A protein surface that mixes acidic side chains with exposed aromatic and aliphatic ones sets a binder two tasks: to cover the nonpolar groups, and to leave the charges either paired or in water. The site considered here, on the spermidine/putrescine-binding protein of Pigmentiphaga litoralis, was such a surface, and the binder was an antibody Fv. All structures and binding changes below were computed, not observed in an experiment.

Target sequence: MSYTVTLQDFPDIPANVREQAERRYAKTLERAMGGVDEIGPALKAWMTAEDSSEGDLSDHEKALAVRWQKAAARAQQEGFNGLGEAQEAYFEVRLARH

Starting design: VH: QVQLQESGPGLVKPSETLSLTCTVSGGSISGIKYYWGWIRQPPGKGLEWIGSITYFELTNYNPSLKSRVTISVDTSKNQFSLKMNSMTAADTAVYYCARENLRLFGDSLSDLSFYFDYWGQGTLVTVSS VL: QSALTQPPSVSGAPGQRVAISCTGSSAKYRRRRIIHWYQQLPRTAPKLLIYGNDKRASGVPDRFSGSQSGTSASLVITGLQPEDEADYFCQSDPNIASPSVFGTGTKVTVL

In silico complex, binder last:
Amino acid sequence: MSYTVTLQDFPDIPANVREQAERRYAKTLERAMGGVDEIGPALKAWMTAEDSSEGDLSDHEKALAVRWQKAAARAQQEGFNGLGEAQEAYFEVRLARH
Amino acid sequence: QVQLQESGPGLVKPSETLSLTCTVSGGSISGIKYYWGWIRQPPGKGLEWIGSITYFELTNYNPSLKSRVTISVDTSKNQFSLKMNSMTAADTAVYYCARENLRLFGDSLSDLSFYFDYWGQGTLVTVSS
Amino acid sequence: QSALTQPPSVSGAPGQRVAISCTGSSAKYRRRRIIHWYQQLPRTAPKLLIYGNDKRASGVPDRFSGSQSGTSASLVITGLQPEDEADYFCQSDPNIASPSVFGTGTKVTVL
Repeated sequence: MSYTVTLQDFPDIPANVREQAERRYAKTLERAMGGVDEIGPALKAWMTAEDSSEGDLSDHEKALAVRWQKAAARAQQEGFNGLGEAQEAYFEVRLARH
Repeated sequence: QVQLQESGPGLVKPSETLSLTCTVSGGSISGIKYYWGWIRQPPGKGLEWIGSITYFELTNYNPSLKSRVTISVDTSKNQFSLKMNSMTAADTAVYYCARENLRLFGDSLSDLSFYFDYWGQGTLVTVSS
Repeated sequence: QSALTQPPSVSGAPGQRVAISCTGSSAKYRRRRIIHWYQQLPRTAPKLLIYGNDKRASGVPDRFSGSQSGTSASLVITGLQPEDEADYFCQSDPNIASPSVFGTGTKVTVL
């Protein structure tokens, strides 16, 4: 499962600064998730919980959804380090379609 | 149906700490998608979000208040709480607790947003010497 | 500095149409937002009115509608009723770790 990280709603940022922030977000997310293999399943579990279908999740999937939220919050903070007033901006994680 | 109720003192002296508790009934505080938030409104003025917490203790704070705010959760009591240090007259407000609901409003995660679907009735906190 | 600006007040006679704008800052960056709206009747807590730009909360009459275009959102009340006299707030919270931001608020007066 591959994924992309894109900084949204910050259009006047220089491209190299944006790319560095996206890489910091991705690296932090991967560390917090224990590698890339868990990112896809965790995001899927979190989206299931978001869709009010939490009861359809196994105990392992619930733990992944919780872990995703903690990892994403930490990655958001690390991606914004050094960006200044980026309060309305955010990082989008998109899974590759297979 | 979920109901939220604030409790705590209505009067706080300057420099002291505000402590409020929100009790959740008619539903569990332990939903994965839900954040539990505090919002305040000075008399005659607008709404200011203070911060939010999940049942697994992930917190998010208004940057302007972060240095003096702590939000906590007690899942065994189905409650979450607000502590705000160093209170001043400018902190006089009605304090609300509310549930944040997370939804995806389109096909992209850029269409993700939180909104407050249930609110407590509010409690007036006056800061006076 | 995130801000959602609303007109301080609007008014209309019963049966008329009023519109409330909610405008984000565009000074440093363009922002696409999902906007939610709350009604606050006098001396009561706010209540969810519109969510996801254009979806009515349960029990909200269809004379309330919302829309969004660019950095601006709008709440429209048609067939204005005396009970619609209230304060209305827009709000945005686009991300797990982002701040929740309320608009400056609009008082609707029914003449």

HC and LC mark the antibody's heavy and light chains, each numbered sequentially. At the start, HC CDR1 and CDR2 lay against the target's helices, while HC CDR3 reached from helical Trp46 to the strand carrying Tyr90, Glu92 and Val93. LC CDR1 sat by the target's loops, and LC CDR3 met both helices and strand. Each variant was made from, and compared with, the best design so far, called the working design.

When LC Arg31Asn was applied, predicted binding stayed flat. Both side chains only grazed target Asp9, suggesting that this CDR1 charge contributed little. Elsewhere, LC Arg30 settled against Asp9, and HC Ile32 lost its backbone hydrogen bond to target Gln69. The mutation was not kept.

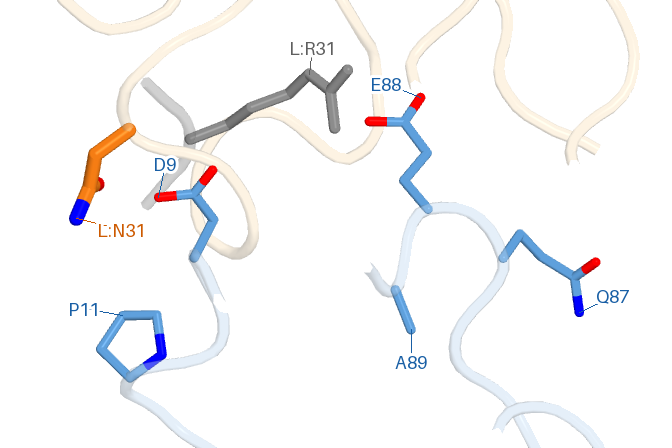
LC Arg31Asn, with the old side chain in gray, the new one in orange, and target residues including Asp9, Pro11 and Glu88 in blue. Throughout, dashed lines are the polar contacts of just the one model drawn; the description keeps to bonds found in a majority of the models.

HC Tyr55Pro + LC Arg31Pro left the antibody a far weaker binder in the prediction. The original residues only brushed target Val66 and Asp9, respectively, and the variant could not be placed reliably. Proline restricts the backbone and removes an amide hydrogen, so either mutation may have distorted its loop.

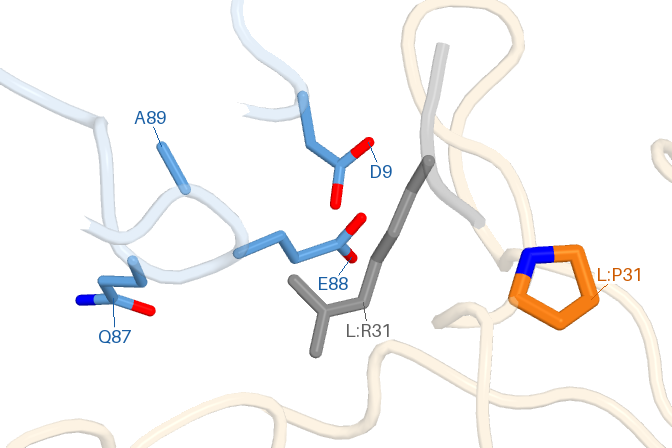
LC Arg31Pro, laid onto the earlier design's pose, near target Asp9, Gln87 and Glu88.

For the HC Leu58Ile + HC Ser108Phe variant, predicted affinity fell. HC Leu58 had rested on target Gln69, Lys70 and Ala73, and HC Ser108 had hydrogen-bonded to target Glu92. No dependable structure emerged, so altered branching against the helix and loss of the hydroxyl both remained possible causes.

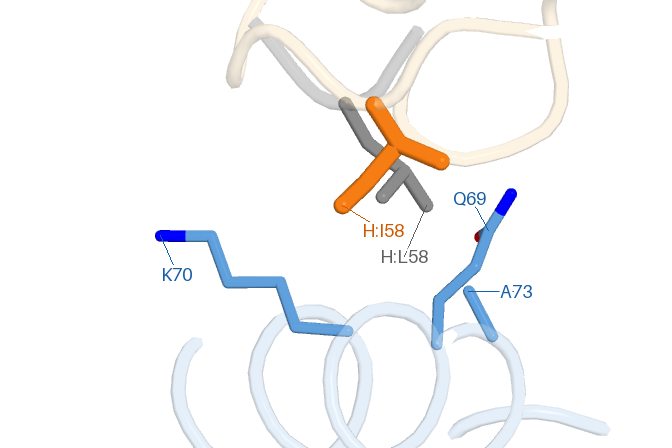
HC Leu58Ile beside target Gln69, Lys70 and Ala73.

With HC Leu58Asn + LC Asn95Val applied, computed binding went down sharply. A polar amide replaced the leucine covering the helix, and a branched hydrocarbon replaced the asparagine lying against target Tyr90. Either could have spoiled the fit, but the new contacts were too uncertain to tell.

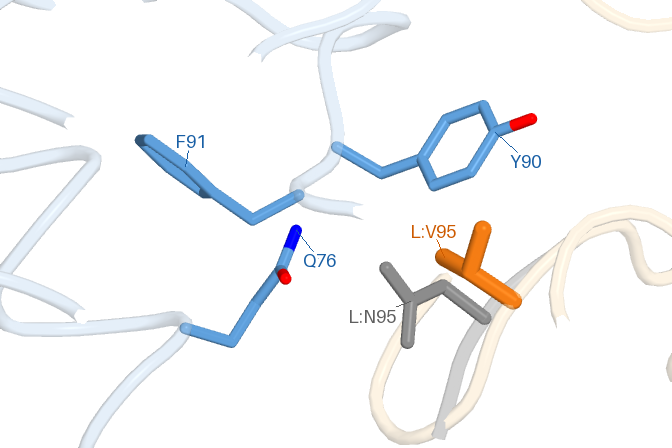
LC Asn95Val with target Gln76, Tyr90 and Phe91.

HC Ile32Leu + LC Arg30Gln made for a much weaker predicted binder, with no trustworthy pose. HC Ile32 had nestled among target Ala49, Glu54, Lys62 and Ala65, its backbone hydrogen-bonding to Glu54 and Gln69, whereas LC Arg30 hardly reached target Asp9. That made the reshaped HC side chain the likelier cause, though the pair did not isolate it.

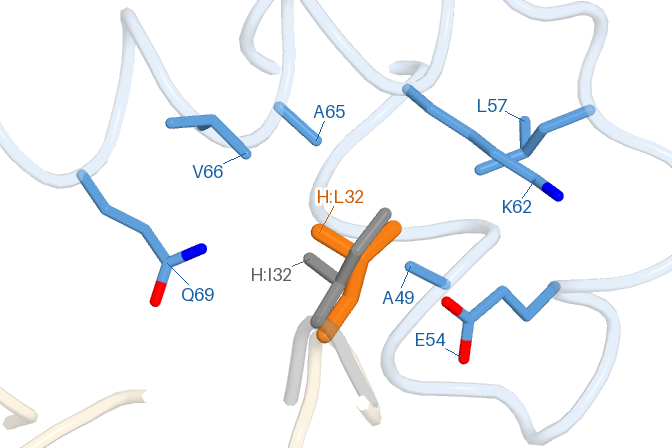
HC Ile32Leu among target Ala49, Glu54, Lys62 and Ala65.

For HC Ser108Glu + LC Arg33Asn, modelled affinity fell steeply. The first mutation put a carboxylate where serine had bonded to target Glu92, and the second removed a positive charge at the edge of target Glu88. A poorer charge match with these acids was plausible, although no reliable complex was available to show it.

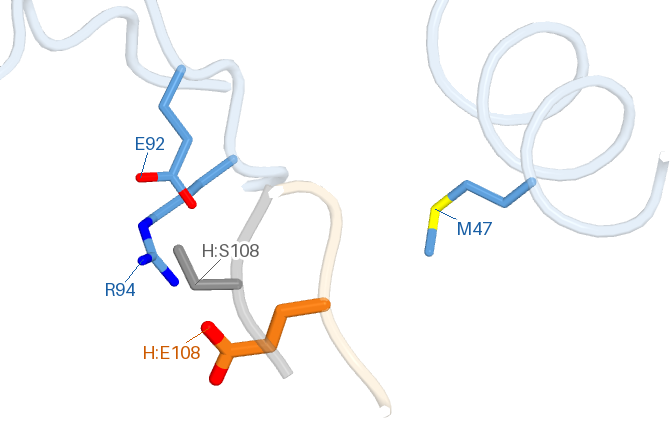
HC Ser108Glu near target Met47, Glu92 and Arg94.

When HC Ile32Lys was applied alone, predicted binding dropped greatly. The variant's placement was uncertain, but here the loss belonged to one position. Although target Glu54 was nearby, the niche between the helices apparently suited a compact, branched hydrocarbon better than a long, charged chain.

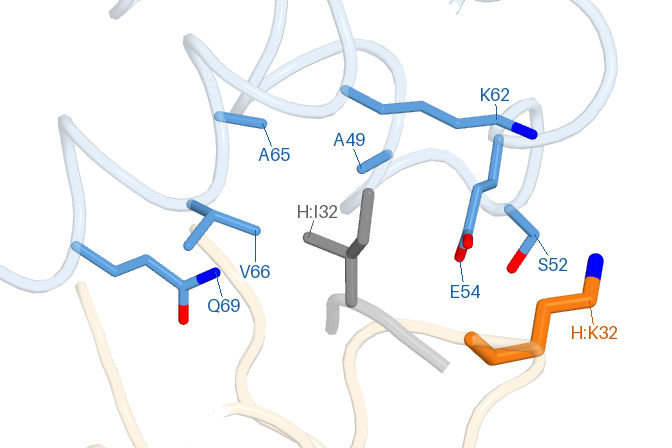
HC Ile32Lys, laid onto the earlier design's pose, among target Ala49, Glu54, Lys62 and Ala65.

LC Pro94Lys left the antibody a stronger predicted binder. The CDR3 proline had scarcely met target Tyr90, whereas lysine lay against target Glu88. HC Ile32 also gained contact with target Val66, while losing its backbone bond to Gln69. Lysine's reach and charge probably suited the acidic loop, and removing proline may have relaxed the backbone. This variant became the working design.

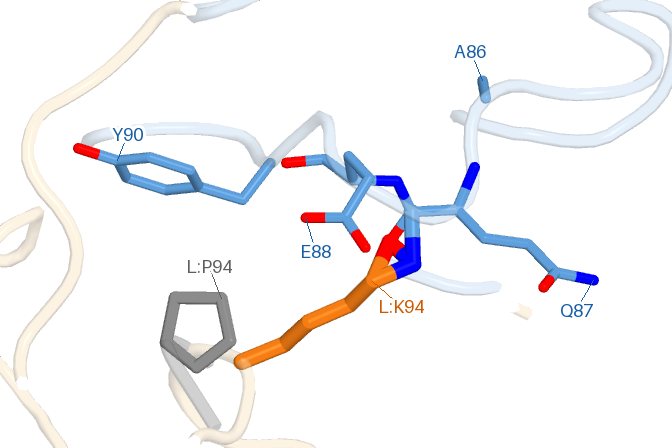
LC Pro94Lys beside target Gln87, Glu88 and Tyr90.

For the HC Thr54His + HC Leu102Phe variant, computed affinity fell far below that of the working design. HC Thr54 had only skimmed target Gln69, while HC Leu102 had leaned on target Trp46. Both replacements introduced larger rings, so crowding was possible, but the model gave no firm geometry.

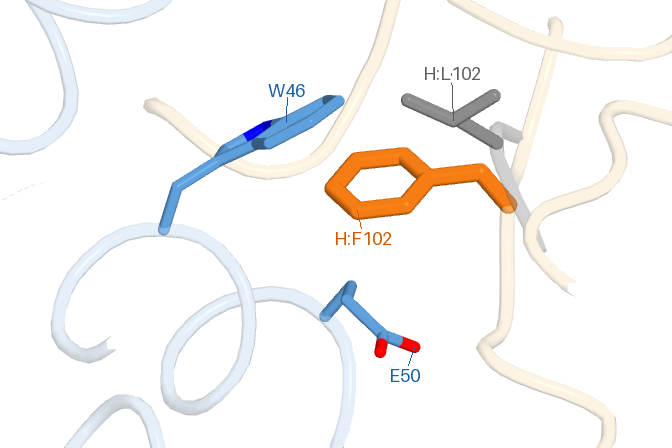
HC Leu102Phe with target Trp46 and Glu50.

Once HC Leu58Thr was applied, predicted binding went down steeply. Leucine had fitted against target Gln69 and Ala73, but the shorter, more polar threonine made only glancing contact with those residues and Lys70. Farther away, HC Leu109 left target Val93 and LC Tyr29 met target Asp9. The helix seemed to need leucine's shape and nonpolar reach, consistent with the earlier variants carrying isoleucine or asparagine here.

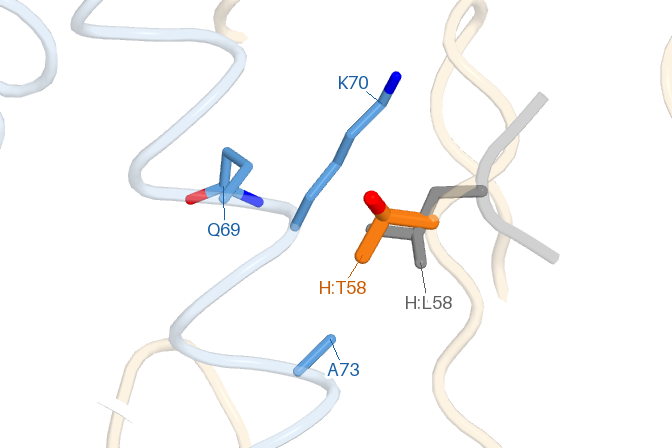
HC Leu58Thr beside target Gln69, Lys70 and Ala73.

HC Phe56Ile + HC Leu104Val left a far weaker binder in the model, without a credible pose. The CDR2 phenylalanine had covered target Val66, Gln69 and Lys70, and the backbone of HC Leu104 had bonded to target Glu50. Losing the broad ring may have mattered, as may valine's branching next to that backbone.

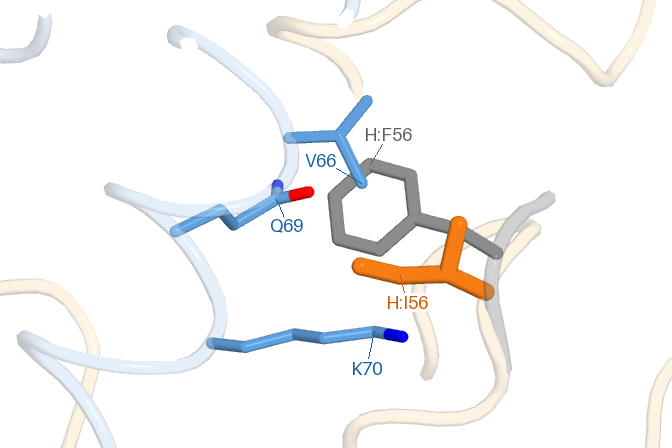
HC Phe56Ile against target Val66, Gln69 and Lys70.

For HC Tyr55Arg + LC Lys94Leu, expected affinity fell by a wide margin. The variant gave up the lysine beside target Glu88 and placed a charge where tyrosine had lightly touched target Val66. The result fitted a useful role for that lysine, but with two mutations and an unresolved complex, neither could be singled out.

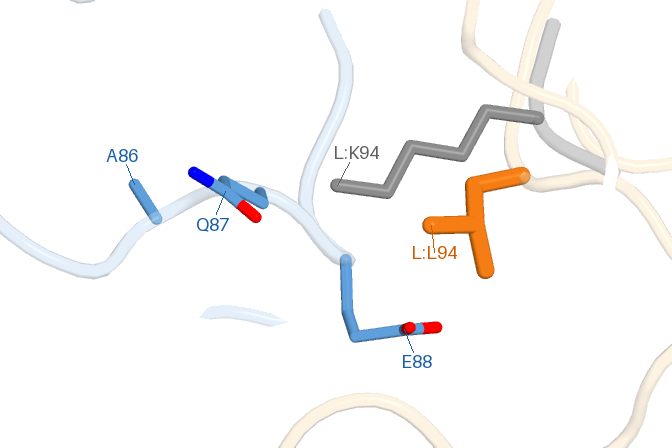
LC Lys94Leu, laid onto the earlier design's pose, near target Ala86, Gln87 and Glu88.

With LC Arg33Lys applied, predicted binding stayed about level. In the working design the arginine formed a salt bridge with target Glu88, and lysine preserved it, suggesting that either cation could serve. LC Ser2 gained a hydrogen bond to target Gln87, while HC Leu109 lost contact with target Val93. The working design kept its arginine.

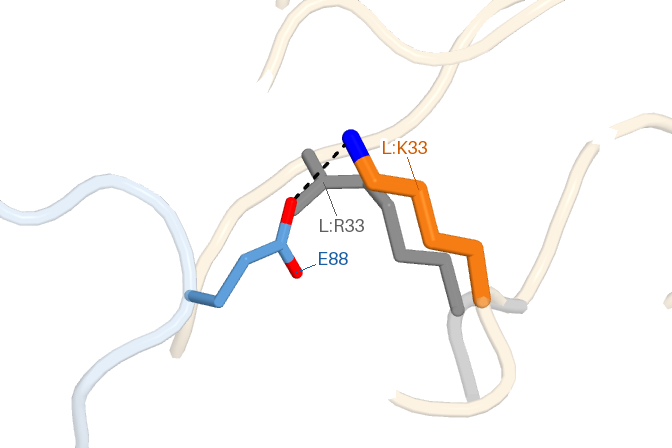
LC Arg33Lys with target Glu88.

HC Phe56Thr + HC Leu104Arg left the antibody a weaker predicted binder. Threonine kept the ring's contact with target Val66 but lost those with Gln69 and Lys70. Arginine retained the backbone bond to target Glu50, lay along Met47 and hydrogen-bonded to that residue's backbone. HC Ile32 regained its bond to target Gln69, but hydrogen bonds vanished from HC Lys33 to target Glu50 and Ser52, and from HC Ser110 to target Tyr90. The losses apparently outweighed the additions.

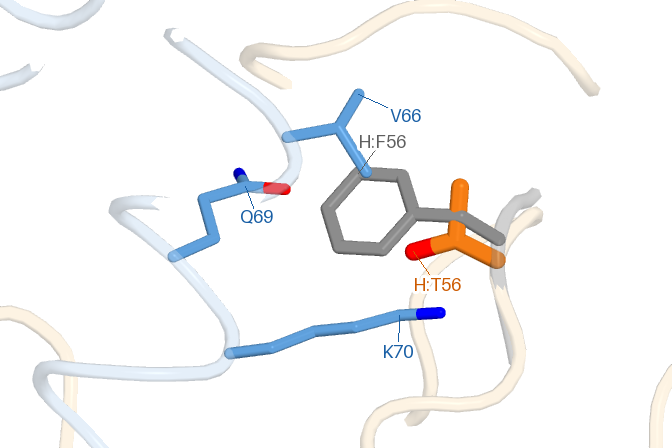
HC Phe56Thr beside target Val66, Gln69 and Lys70.

For the HC Leu109Phe + LC Asn95Phe variant, predicted affinity rose. Where HC Leu109 had rested only on target Val93, phenylalanine spread across Tyr90, Glu92 and Val93 and made a backbone hydrogen bond to Glu92. LC Asn95 had by then only grazed target Gln76 and Tyr90, whereas its replacement sat against Trp46. New backbone bonds also joined HC Asp107 to target Arg94 and LC Ile96 to target Gln76. The rings probably filled loosely occupied space, though their separate contributions were unknown. Both mutations were kept.

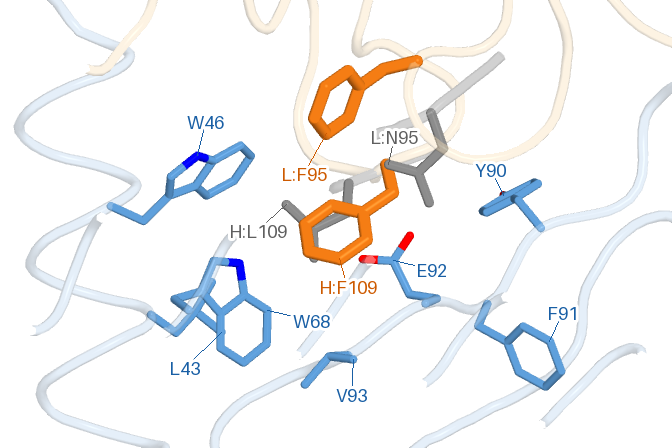
HC Leu109Phe + LC Asn95Phe with target residues including Trp46, Tyr90, Glu92 and Val93.

The best design overall thus carried LC Pro94Lys + HC Leu109Phe + LC Asn95Phe and was predicted to bind far more strongly than the start. In its confidently modelled interface, LC Lys94 also formed a salt bridge with target Asp9.

Final design: VH: QVQLQESGPGLVKPSETLSLTCTVSGGSISGIKYYWGWIRQPPGKGLEWIGSITYFELTNYNPSLKSRVTISVDTSKNQFSLKMNSMTAADTAVYYCARENLRLFGDSFSDLSFYFDYWGQGTLVTVSS VL: QSALTQPPSVSGAPGQRVAISCTGSSAKYRRRRIIHWYQQLPRTAPKLLIYGNDKRASGVPDRFSGSQSGTSASLVITGLQPEDEADYFCQSDKFIASPSVFGTGTKVTVL

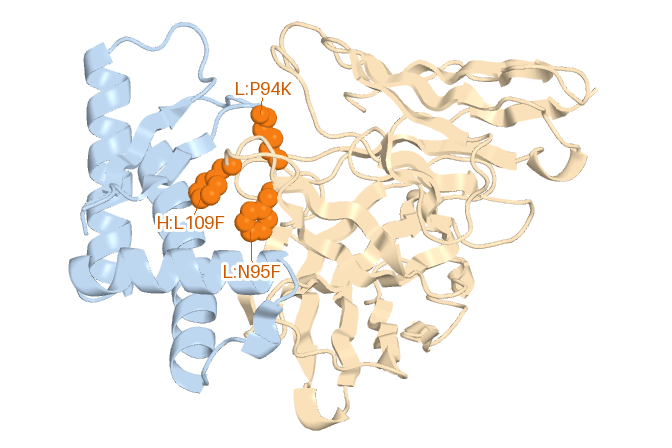
The whole final complex, with the target in pale blue, the binder in pale orange, and side chains that differ from the start as orange spheres.

Against this target's helices, the predictions favored closely fitted nonpolar side chains: isoleucine at HC 32 and leucine at HC 58, each supported by a single mutation, and probably phenylalanine at HC 56 and leucine at HC 102. They favored phenylalanines at HC 109 and LC 95, taken together, over the target's strand and Trp46, with HC CDR3 supplying backbone hydrogen bonds. Facing target Asp9 and Glu88, they favored positive charge, as lysine at LC 94 and arginine or lysine at LC 33.

The clearest changes to avoid were lysine at HC 32 and a short polar residue at HC 58. On the weaker evidence of paired mutations, the predictions also discouraged putting prolines at HC 55 and LC 31, or replacing HC Ser108 with a bulky or acidic side chain beside target Glu92.